# Fitting a nanobody to a DUF2384 domain-containing protein

How can one binder cover oily side chains while satisfying the charges and backbone groups beside them? This site on the DUF2384 domain-containing protein of Endobacter medicaginis poses that problem: its helices and loops mix aromatic and aliphatic residues with lysine, arginine and glutamate.

Target sequence: MSTPAASSDTPTDAESAAAVKAVLALMERWQLSDSQQCAVLGIDAAQLAEWRAGRVELRPVDARSLGLLLSIHRSLRMAFTDPERGYAWVRKPNEAFAGRSALNVMCEPGGLERVAAYLAAEIMIQ

Starting nanobody: QVQLVESGGGLVQAGGSLKVSCAASGRPVRLLNMAWFRQAPGKEREFVSGIQILGALEYADSVKGRFTISRDNTKNTVSLQMDSLKPEDTAVYYCAAAARISIALDDEENLDYWGQGTQVTVSS

None of these binders has been made or assayed, so all structures and binding effects are predictions. Numbering is sequential along each chain, with no antibody scheme. Each mutant is built from, and compared with, the best design so far, called the reference.

## Q52K

Problem: What follows when binder Q52, in CDR2, becomes a positively charged lysine?

Solution: The mutant is predicted to bind far more weakly. Glutamine only grazes target F80, W89 and K92, and with lysine no reliable complex emerges. Repulsion from target K92 is one possible cause.

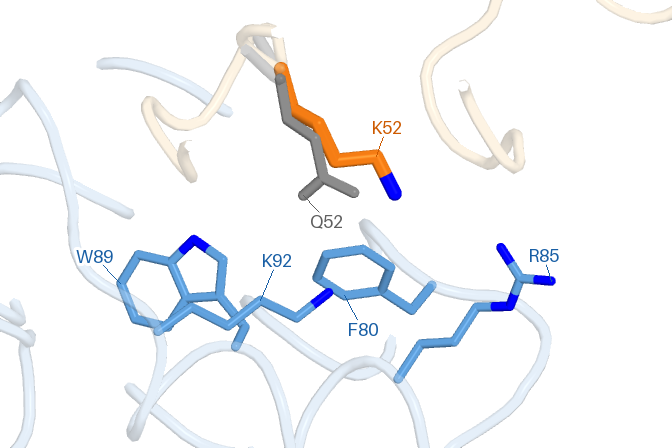
Q52K near target F80, R85, W89 and K92, with the old side chain gray, the new one orange and target residues blue. The close-ups each come from a single predicted structure, whose polar contacts are dashed; some don't hold up in repeat predictions, and the text doesn't count them.

## L54N and L57M

Problem: How do asparagine and methionine fare in place of two CDR2 leucines?

Solution: The calculation strongly disfavors the pair and cannot place the mutant with confidence. In the reference, binder L54 nestles among target F80, W89, L119 and E122, while binder L57 rests on target P93 and N94. A polar amide probably suits the largely oily pocket poorly, though neither substitution is isolated.

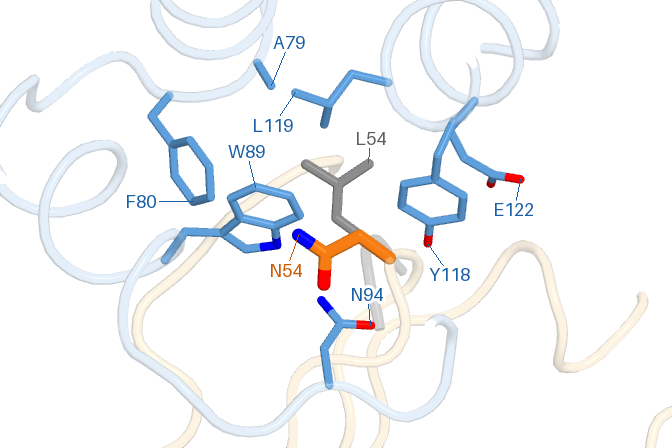
L54N overlaid on the reference pose, among target F80, W89, L119 and E122.

## L57T and A104R

Problem: What if CDR2 takes a threonine at 57 and CDR3 an arginine at 104?

Solution: A much weaker binder is expected, with no dependable pose. Threonine may cover target P93 and N94 less well than leucine does. Arginine also brings positive charge toward target R85, which alanine only brushes. Either could be responsible.

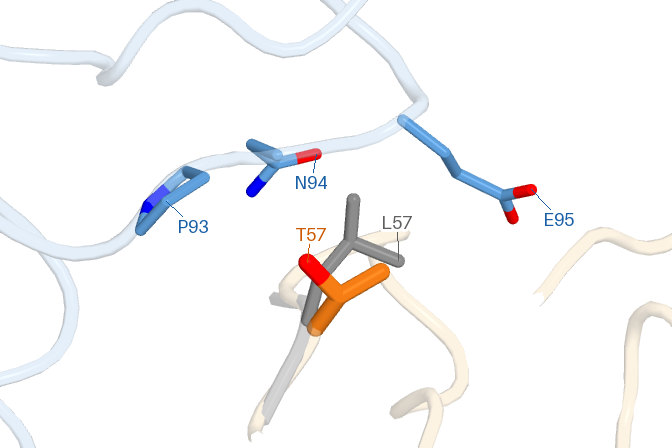
L57T overlaid on the reference pose, beside target P93, N94 and E95.

## A104P and L111F

Problem: What comes of proline at 104 and phenylalanine at 111, both in CDR3?

Solution: This mutant is predicted to bind more tightly and becomes the reference. Proline settles against target R85, which alanine scarcely reaches. Binder position 111 has no lasting target contact before or after. The added packing may help, but so might an indirect effect of phenylalanine on the loop.

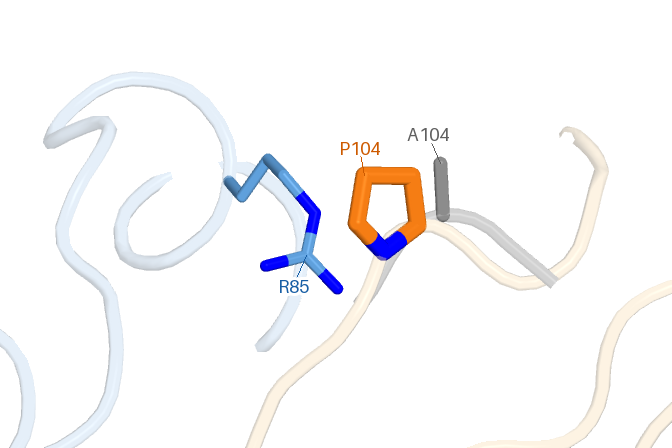
A104P beside target R85.

## S102D and I103R

Problem: How does CDR3 respond to neighboring negative and positive charges at 102 and 103?

Solution: The pair is computed to be favorable and is carried forward. Binder S102 lies against target F80 and hydrogen-bonds to target R85. Aspartate keeps that packing, has a backbone hydrogen bond with R85 and adds a bond to target T81, a plausible source of the gain. Position 103 retains its backbone bond to R85, and binder Q52 now leans on F80.

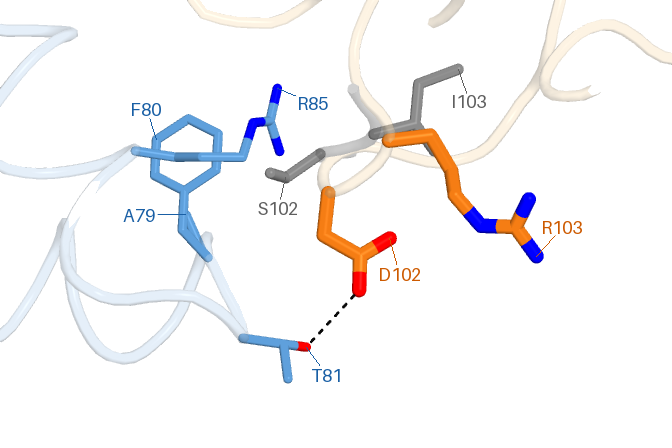
S102D and I103R with target A79, F80, T81 and R85.

## A56S and R103L

Problem: What happens with serine at 56 in CDR2 and leucine at 103 in CDR3?

Solution: The mutant is predicted to bind worse. Serine sits against target K92 just as alanine does, but leucine loses the backbone hydrogen bond that binder R103 makes to target R85. That loss may matter, although serine could share the blame.

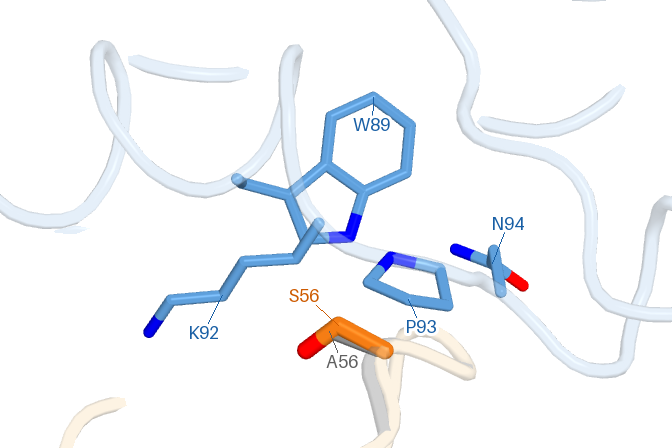
A56S near target W89, K92, P93 and N94.

## G55L

Problem: What is the effect of giving CDR2 glycine 55 a leucine side chain?

Solution: It is computed to be highly unfavorable, leaving the pose uncertain. Binder G55 hydrogen-bonds to target E95, backbone to backbone. Such a close approach may require glycine's small size or its unusual backbone freedom.

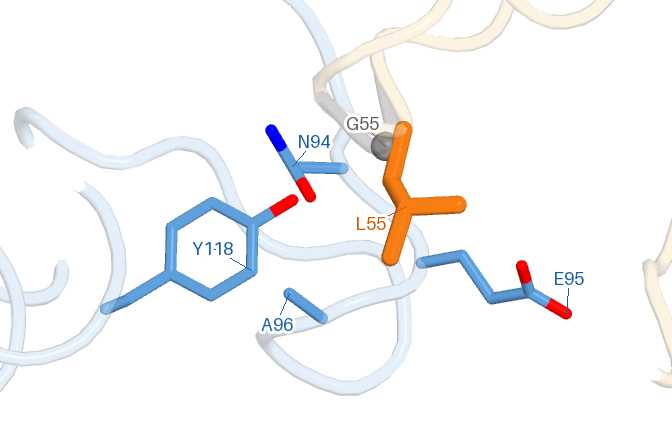
G55L near target N94, E95, A96 and Y118.

## D102N

Problem: How does neutral asparagine compare with aspartate at CDR3 position 102?

Solution: It is expected to give a weaker binder. The hydrogen bonds to target T81 and R85 survive, but packing against target F80 goes. Binder L31, I101 and P104 also lose their packing against target I125, A79 and R85, respectively. Since the two side chains are similar in shape, the charge probably helps seat the loop near R85.

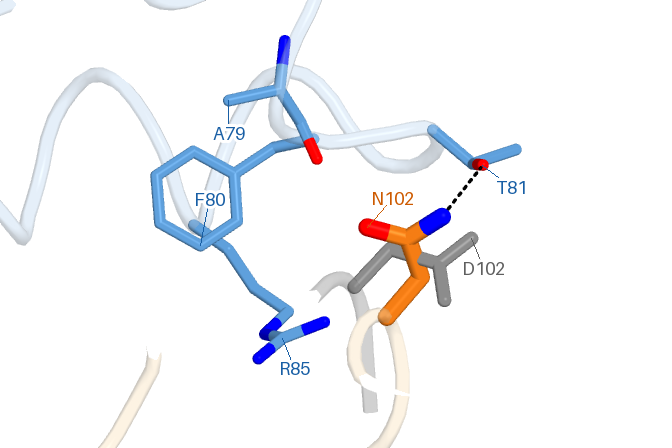
D102N with target A79, F80, T81 and R85.

## P104G

Problem: What if the rigid proline at CDR3 position 104 becomes flexible glycine?

Solution: Predicted binding is about the same, and the reference keeps proline. Glycine gives up most contact with target R85, and binder R103 loses its backbone bond to that residue. Neither contact therefore seems essential, which cautions against using them to explain earlier outcomes.

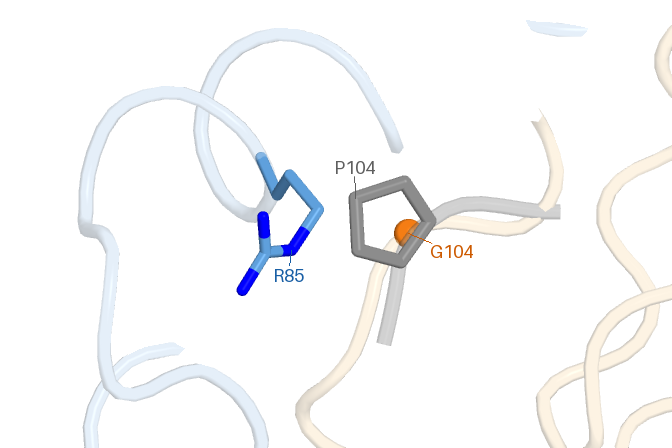
P104G beside target R85.

## I51Q

Problem: How does polar glutamine fare in place of isoleucine 51 in CDR2?

Solution: The mutant is predicted to bind far worse. Glutamine hydrogen-bonds to target E95, which isoleucine only skims, and binder G55 gains a backbone bond to target Y118. However, binder L31, I101 and P104 all lose their target packing. Isoleucine may support the arrangement of the loops in a way that extra hydrogen bonds cannot replace.

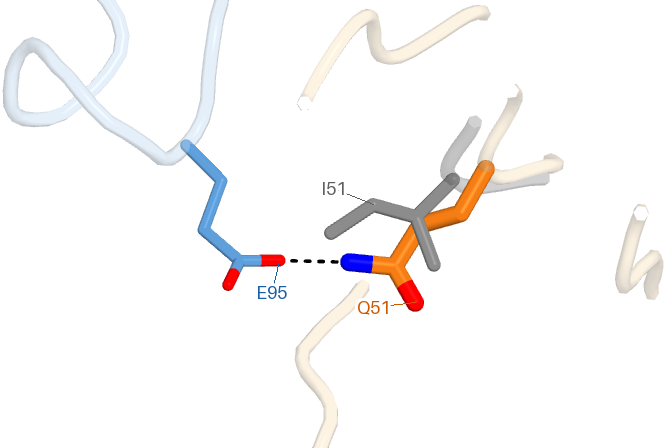
I51Q beside target E95.

## L31T and L54A

Problem: What results from threonine at 31 in CDR1 together with alanine at 54 in CDR2?

Solution: The pair is heavily disfavored by the calculation. Alanine preserves the backbone bonds to target W89, N94 and Y118 and still meets W89, but no longer packs against target F80, L119 or E122. Threonine hardly reaches target I125, where leucine rests, and binder I101 and P104 lose packing too. An underfilled pocket likely contributes.

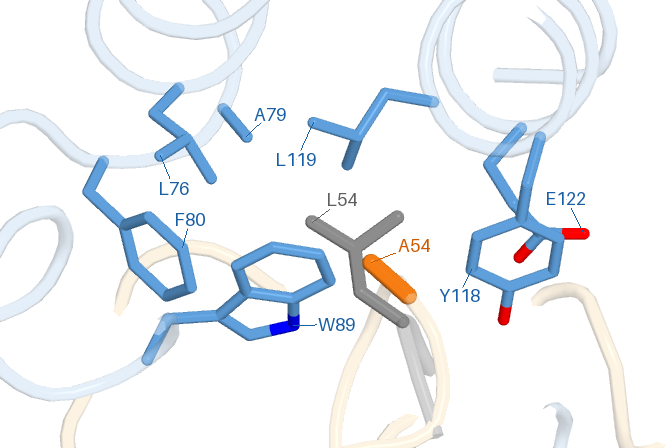
L54A among target F80, W89, Y118, L119 and E122.

## L31I and R103D

Problem: What about isoleucine at 31 in CDR1 with a charge reversal at 103 in CDR3?

Solution: Computed binding is essentially unchanged, so the reference stays. Contact with target I125 becomes slight, while aspartate maintains the backbone bond to target R85. Unless the two effects cancel, the charge at binder position 103 matters little.

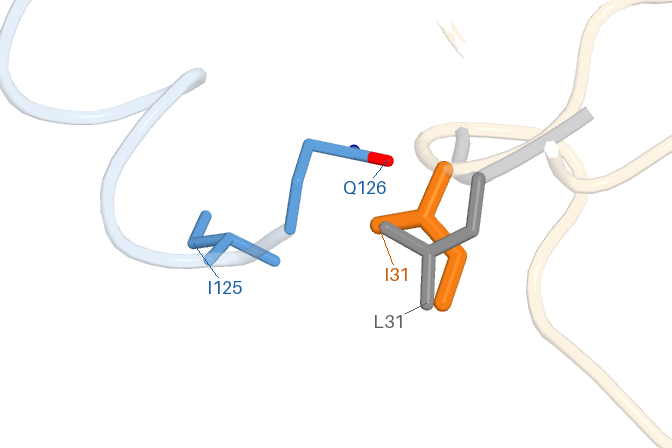
L31I near target I125 and Q126.

## A56F and L57Q

Problem: How does CDR2 respond to phenylalanine at 56 and glutamine at 57?

Solution: The mutant is expected to be a far weaker binder, and its placement is unreliable. In the reference, binder A56 lies against target K92, while binder L57 covers target P93, N94 and E95 and bonds to the P93 backbone. A bulky ring could crowd this stretch, or glutamine could cover it poorly.

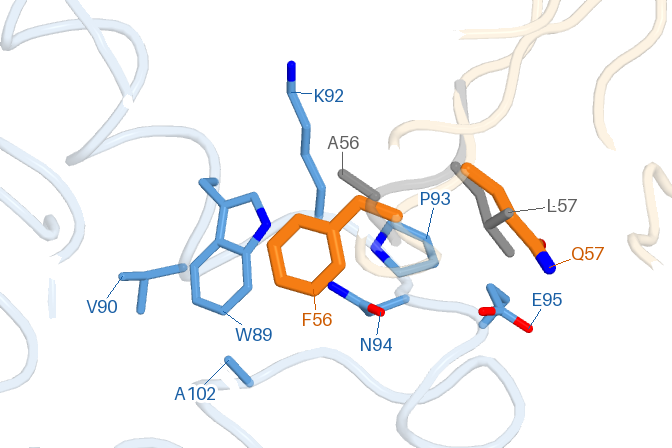
A56F and L57Q overlaid on the reference pose, near target W89, K92, P93, N94 and E95.

## L54M and L57V

Problem: What if both CDR2 leucines stay hydrophobic, as methionine and valine?

Solution: This mutant is predicted to bind much more weakly. Methionine retains leucine's contacts and also reaches target A79. Valine keeps its backbone bond and packing with target P93 but leaves N94 and E95. That lost coverage may be costly, as may ordering a flexible methionine.

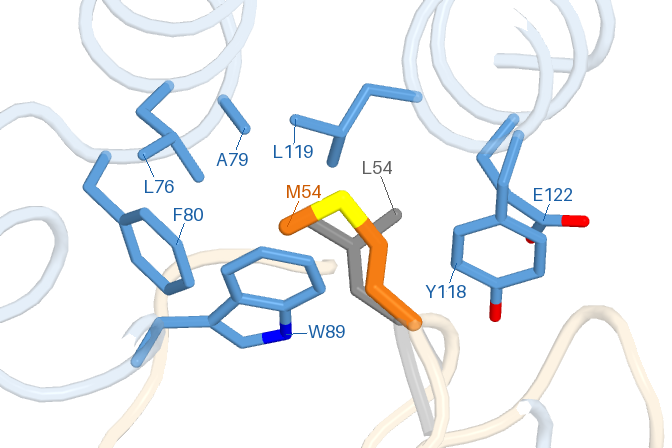
L54M among target A79, F80, W89, L119 and E122.

## D102S and P104A

Problem: What happens when CDR3 positions 102 and 104 return to serine and alanine?

Solution: The calculation disfavors the reversal. Serine still lies against target F80 but lacks aspartate's bonds to target T81 and R85, and alanine has less contact with R85 than proline. Because glycine is tolerated at 104, losing aspartate is the likelier cause.

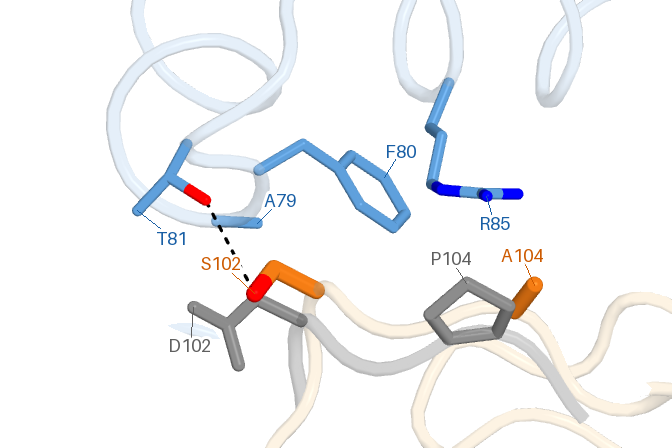
D102S and P104A with target A79, F80, T81 and R85.

## A98V

Problem: What does a branched valine do in place of alanine 98 in CDR3?

Solution: The mutant is predicted to bind better and becomes the reference. Neither residue makes steady contact with the target, and binder Q52 stops packing against target F80. The contacts do not explain the gain.

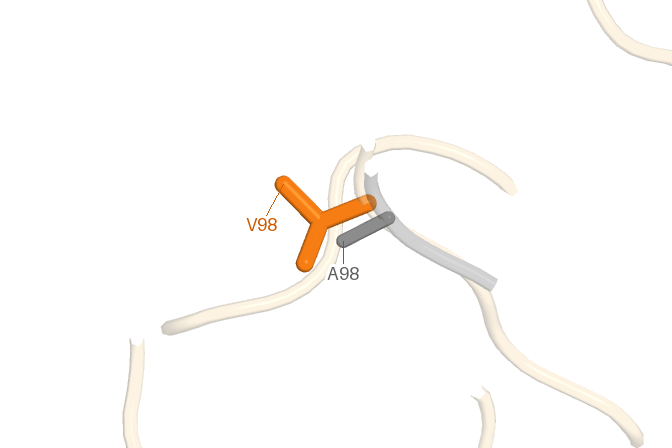
A98V, with no target residue close enough to be drawn.

## What does this target want from a binder?

The best design overall carries A98V, S102D, I103R, A104P and L111F. It is predicted to bind far more tightly than the starting nanobody, through a confidently modelled interface.

Final sequence: QVQLVESGGGLVQAGGSLKVSCAASGRPVRLLNMAWFRQAPGKEREFVSGIQILGALEYADSVKGRFTISRDNTKNTVSLQMDSLKPEDTAVYYCAAVARIDRPLDDEENFDYWGQGTQVTVSS

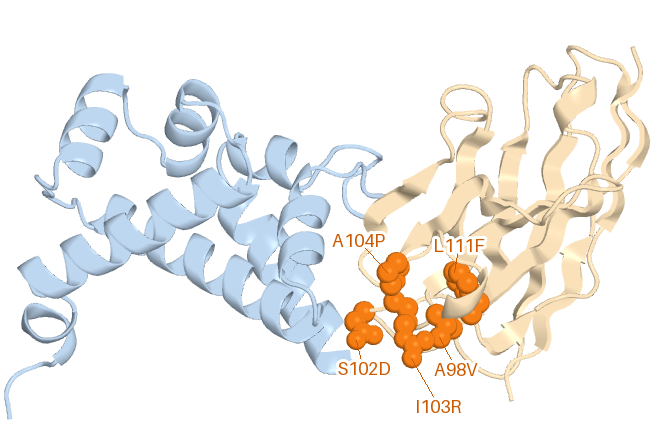
The final complex, with the target pale blue, the binder pale orange and side chains that differ from the start as orange spheres.

The predictions favor preserving CDR2. Binder L54 fills the pocket formed by target F80, W89, L119 and E122, while G55, a small A56 and L57 follow the target loop from K92 to E95. Every mutant replacing either leucine fares far worse in the calculation, though each carries two substitutions. Binder E58 and framework R71, never varied, form salt bridges with target K92 and E95, respectively.

In CDR3, the predictions favor aspartate at 102, facing target T81 and R85, while 103 and 104 appear more tolerant. Binder I101 adds packing against target A79 and Q126, as CDR1 residue L31 does against target I125. Valine is favored at binder position 98 despite lacking steady contact.

The calculations argue against lysine at binder position 52, bulk at 55, neutralizing 102, and trading packing for new hydrogen bonds, as glutamine at 51 does.